The target is a bacterial protein containing a ferritin-like diiron domain. The site on it spans neighbouring helices and the loops beside them, and the binder is a 70-residue minibinder with three helices.

Target sequence: MNDLRSKLERGWKRLHSVLDPKNQVEKQLLDALQQNYAEEQQVSEVLTKESERIPYAHLRKKLLDIAARERHHAELLAAKIHELGGSLPERATRSHDQREQGNFVTTLDLLELLQEEKEAYVDYLKAAHLAKEAGKTDLTGLLRQIAEEERRHRKELIEVLTKLNPLPTHS

Starting binder sequence: DEELREYAEGVQKAKKLVLKYNIEQDDEFDEEVNAEIKREFKRNRELEARLIKKYGGANKFYYELSRFLQ

Every structure and outcome here comes from computation, with nothing measured in a lab.

## Round 1: S66A

In what direction, if any, would S66A move binding to the target?

Prediction: No direction; it stays about level. In binder helix 3, S66 rests against target P168. Alanine keeps that contact and adds target H170, so the serine hydroxyl seems dispensable. The starting design remains the current lead.

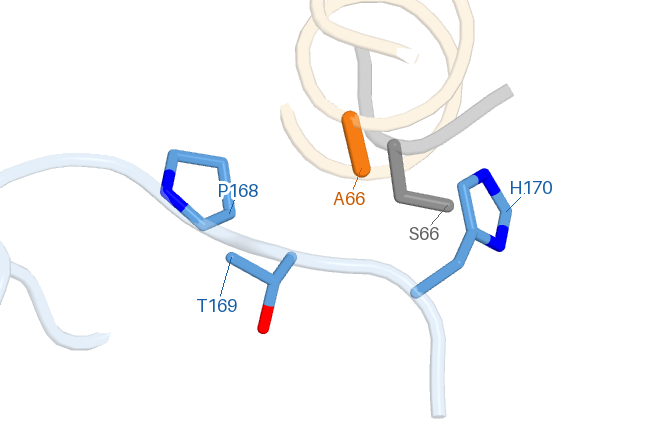
S66A beside target P168, T169 and H170, with the old side chain gray, the new one orange and target residues blue. These views use one predicted model apiece and draw its polar contacts as dashes; the text goes by what most predictions agree on, which may be fewer bonds.

## Round 2: R45H

Does the R45H variant bind the target less well than the current lead?

Prediction: No, about as well. R45, in binder helix 2, forms salt bridges with target D109 and E112, touches L108 and lies near the target's positive R99. Histidine hydrogen-bonds to E112 instead, and reduced repulsion may offset the lost bridges. The mutation is not kept.

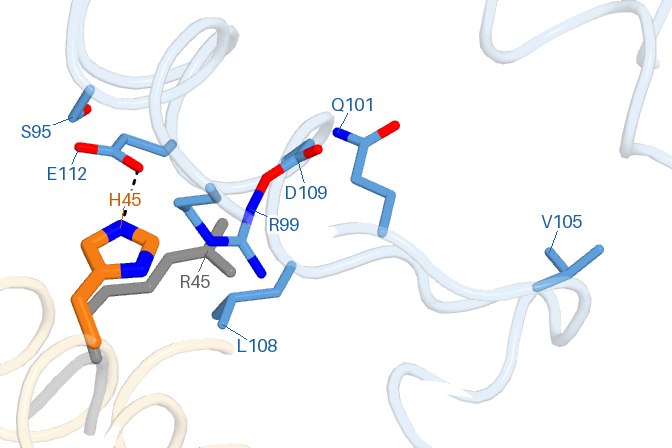
R45H with target R99, L108, D109 and E112.

## Round 3: N22F

What is the net effect on binding when the current lead takes on N22F?

Prediction: A net loss. N22, in binder helix 1, touches target L114 and I158. Phenylalanine also reaches target Q115, K118 and R154, while binder I23 loses I158. A bulky nonpolar ring may suit these polar neighbours poorly, so asparagine stays.

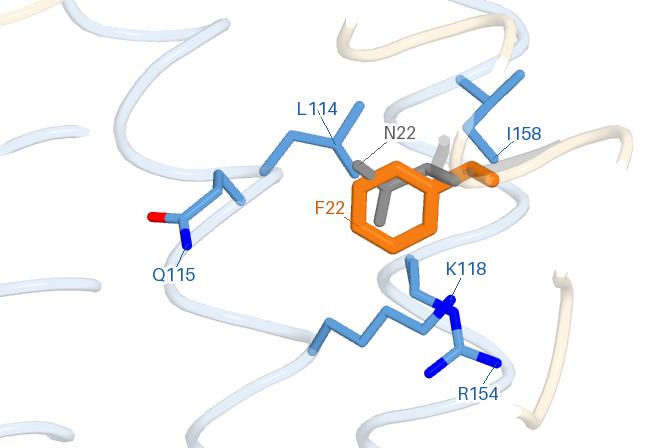
N22F among target L114, Q115, K118, R154 and I158.

## Round 4: R45K

Gain, loss or no change from R45K?

Prediction: Essentially no change. Lysine preserves the positive charge and the salt bridge to target E112, but lets go of target D109 and L108. Neither contact appears essential, and the current lead stands.

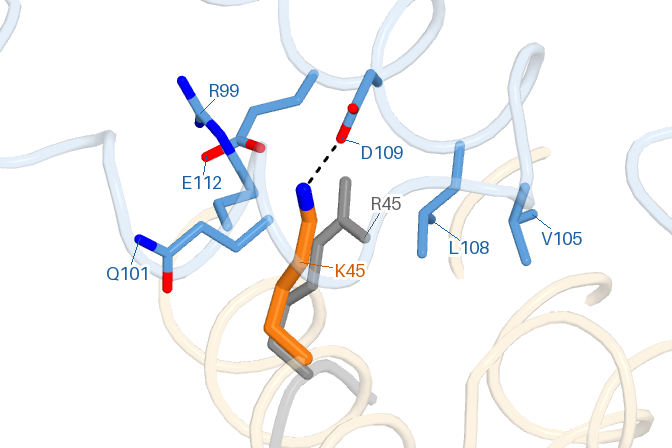
R45K near target R99, L108, D109 and E112.

## Round 5: R45V

If the current lead acquired R45V, which way would binding move?

Prediction: Probably nowhere. The short, nonpolar valine gives up arginine's salt bridges and makes no lasting contact with the target. This suggests that binder R45 contributes little on balance, though it is retained.

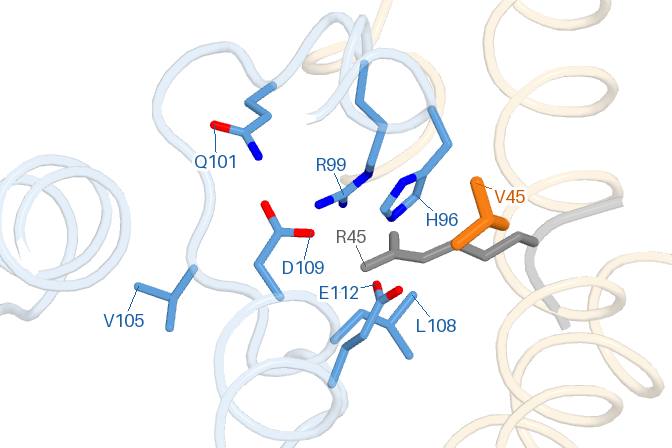
R45V with target R99, D109 and E112.

## Round 6: I37T

In what direction, if any, would I37T shift binding?

Prediction: None to speak of. In binder helix 2, isoleucine and threonine both lie against target Q115. The smaller, more polar branched side chain seems an adequate substitute, but it is not adopted.

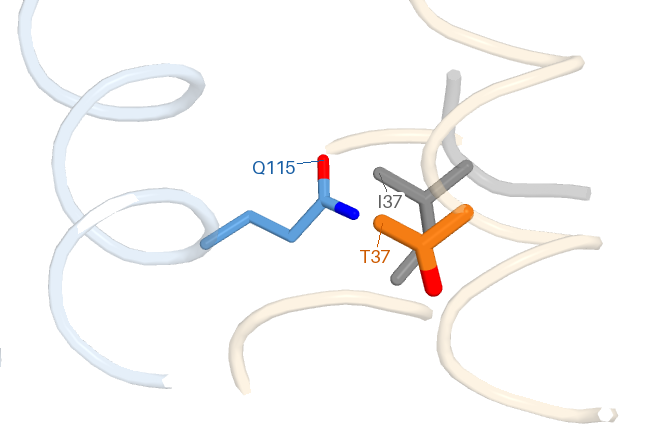
I37T beside target Q115.

## Round 7: Y62L

Does the Y62L variant bind less well than the current lead?

Prediction: No, roughly as well. Y62, in binder helix 3, meets target F104 and V105. Leucine keeps only V105, suggesting that the aromatic contact with F104 matters little in this design. Tyrosine stays.

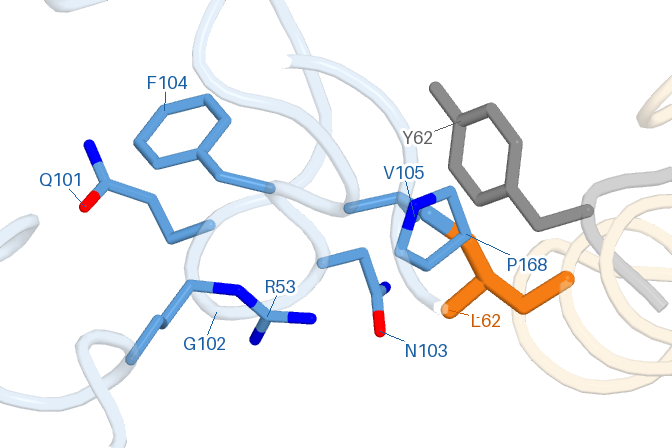
Y62L with target F104 and V105.

## Round 8: R45D

What is the net effect on binding of altering the current lead to give R45D?

Prediction: No real net effect. Reversing the charge swaps partners: aspartate forms a salt bridge with target R99 but sits near the like-charged target E112. On this mixed patch, either charge probably meets both attraction and repulsion. The starting design is still the current lead.

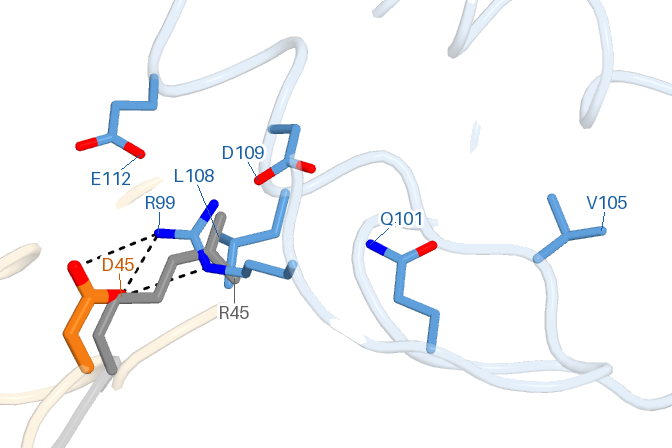
R45D with target R99, D109 and E112.

## Round 9: V18S

Gain, loss or no change from V18S?

Prediction: Gain. V18, in binder helix 1, leans on target L111 and L114, whereas serine hydrogen-bonds to target Q115. Giving that amide a polar partner plausibly outweighs the lost hydrophobic contact. Binder N22 also gains a hydrogen bond to target R154, but that bond appears in several neutral rounds too. The V18S variant becomes the current lead.

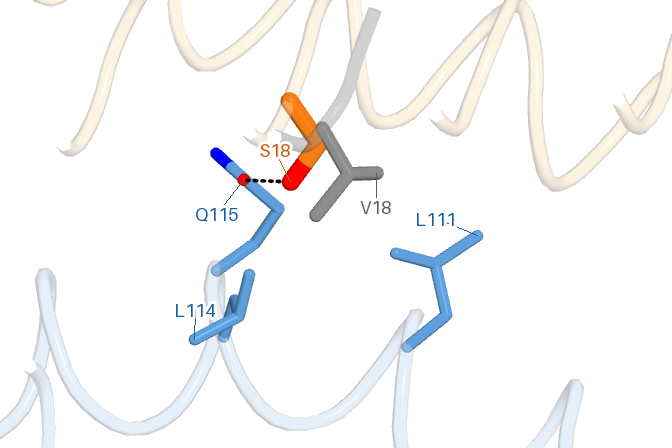
V18S beside target L111, L114 and Q115.

## Round 10: E48K

Supposing the current lead acquires E48K, which way would binding move?

Prediction: Downward, most likely. In the current lead, E48 of helix 2 forms a salt bridge with target R99. Lysine pairs with target E100 instead, and binder R45 loses target D109 and L108. The new pairing may be a poor exchange for an acidic partner to R99, and E48 stays.

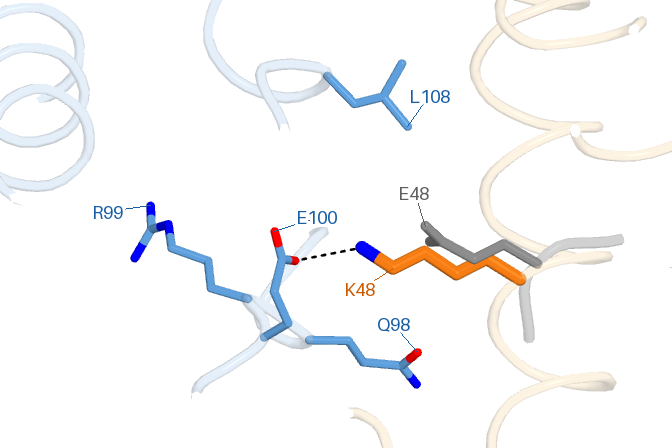
E48K near target R99, E100 and L108.

## Round 11: N34S

In what direction, if any, would N34S move binding?

Prediction: Upward. N34, in binder helix 2, hydrogen-bonds to target Q115 and E119, and serine keeps only the Q115 bond. Elsewhere, the backbone of binder A58 gains a hydrogen bond to target E100, and binder V11 meets target T107. The shorter side chain may let the binder settle differently. N34S joins V18S in the current lead.

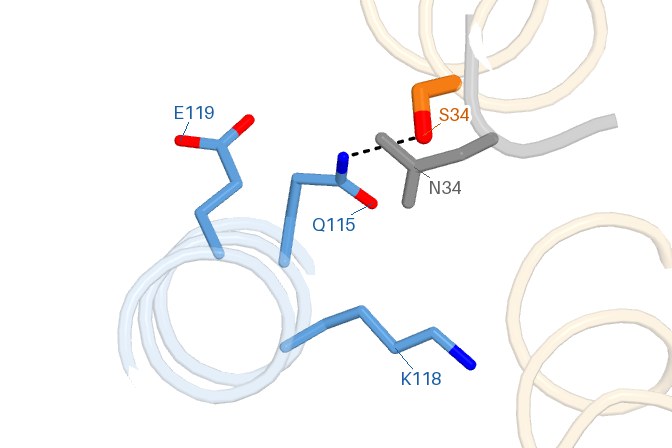
N34S with target Q115, K118 and E119.

## Round 12: R45Y

Does the R45Y variant bind less well than the current lead?

Prediction: Yes, less well. Tyrosine replaces the salt bridges to target D109 and E112 with hydrogen bonds and reaches target H96, while binder V11 loses target T107. Since the starting design tolerates losing those bridges, the rigid ring's bulk is a plausible cause, although the current lead has also changed since then. Arginine stays.

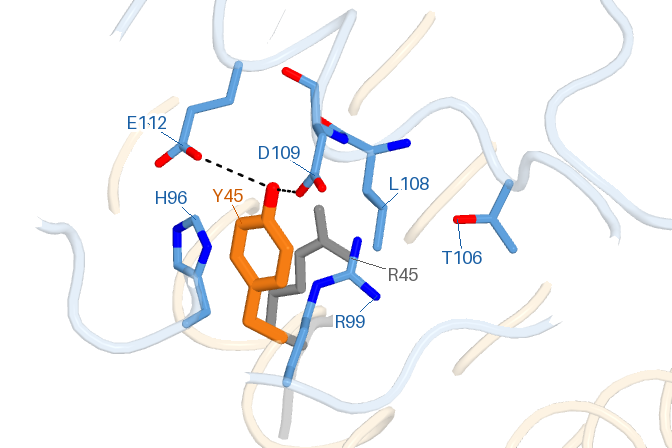
R45Y among target H96, R99, L108, D109 and E112.

## Round 13: Y62M

What is the net effect on binding when Y62M enters the current lead?

Prediction: A large net loss. Binder Y62 now hydrogen-bonds to the backbone of target G102 and touches target T106 and L167. Methionine cannot supply that bond and lies against target F104 and P168, while binder A58 loses its bond to target E100. Leucine may be tolerated in round 7 because tyrosine makes no G102 bond in that design. Y62M is dropped.

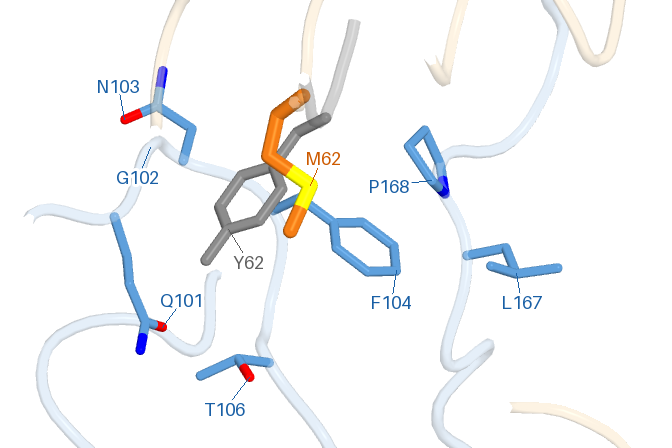
Y62M with target G102, F104, T106, L167 and P168.

## Round 14: Y62H

Gain, loss or no change from Y62H?

Prediction: Gain. Histidine also lacks the backbone bond and only grazes target G102, F104, T106 and L167, so its own contacts do not explain the result. Binder Y7, V11 and L65 all gain contact with target P168, an arrangement that a compact polar ring may permit. Y62H is carried forward.

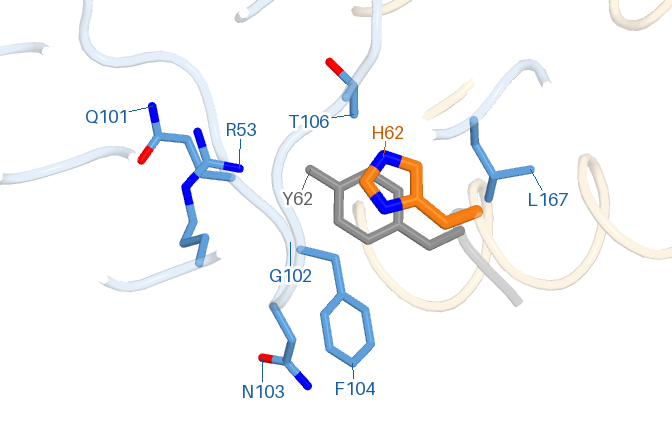
Y62H near target G102, F104, T106 and L167.

## Round 15: L65F

Were the current lead to acquire L65F, which way would binding move?

Prediction: Downward, most likely. L65, in binder helix 3, sits against target P168, but phenylalanine finds no stable target contact. Binder Y7 and V11 lose P168 too, and binder I52 loses target E100. The larger ring probably disturbs the fit around the proline, so leucine stays.

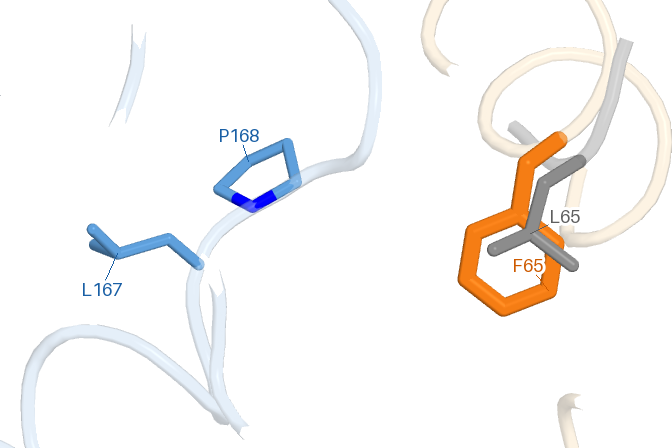
L65F beside target L167 and P168.

## Round 16: A8L

In what direction, if any, would A8L take binding?

Prediction: Sharply downward. A8, in binder helix 1, just brushes target P168. Leucine reaches target P166, but binder Y7 and V11 again part from P168, and binder I52 from target E100. The added bulk seems to displace the target loop, and the mutation is discarded.

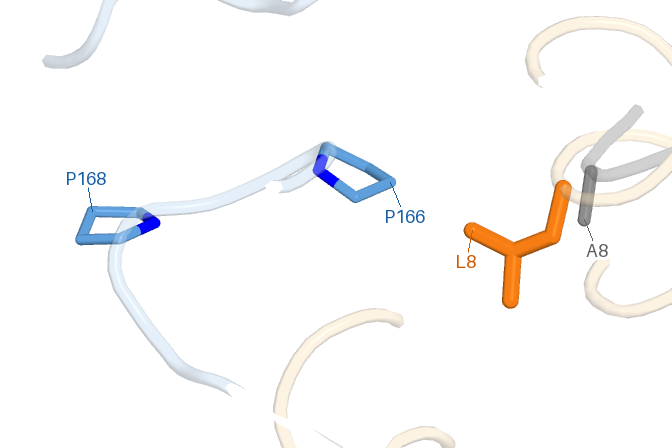
A8L with target P166 and P168.

## What does this target want from a binder?

The best design overall is V18S+N34S+Y62H, predicted to bind far better than the starting design.

Final binder sequence: DEELREYAEGVQKAKKLSLKYNIEQDDEFDEEVSAEIKREFKRNRELEARLIKKYGGANKFHYELSRFLQ

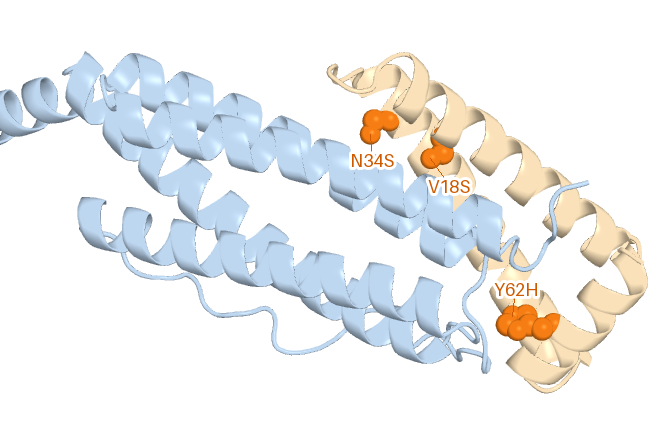
The final complex, with the target pale blue, the binder pale orange and the side chains changed by V18S+N34S+Y62H as orange spheres.

The predictions favor small polar side chains at binder positions 18 and 34, near target Q115, although only S34 retains its hydrogen bond in the final model. Along the target helices, binder F41 supplies an aromatic surface against L108 and L111, and binder K38 pairs with E119. The binder's loop offers backbone hydrogen bonds to target K118 and R154, and its D26 pairs with target R151. These contacts are modelled but untested by mutation.

At the target's loops, the predictions favor histidine at binder position 62 and a small residue at 8, with binder Y7, V11 and L65 gathered around target P168. Binder position 45 tolerates varied chemistry, at least in the starting design.

They disfavor lysine at binder position 48, phenylalanine at 22 or 65, tyrosine at 45, and especially methionine at 62 or leucine at 8. On this surface, predicted binding seems to benefit more from compact side chains that preserve the surrounding fit than from larger ones that reach extra residues.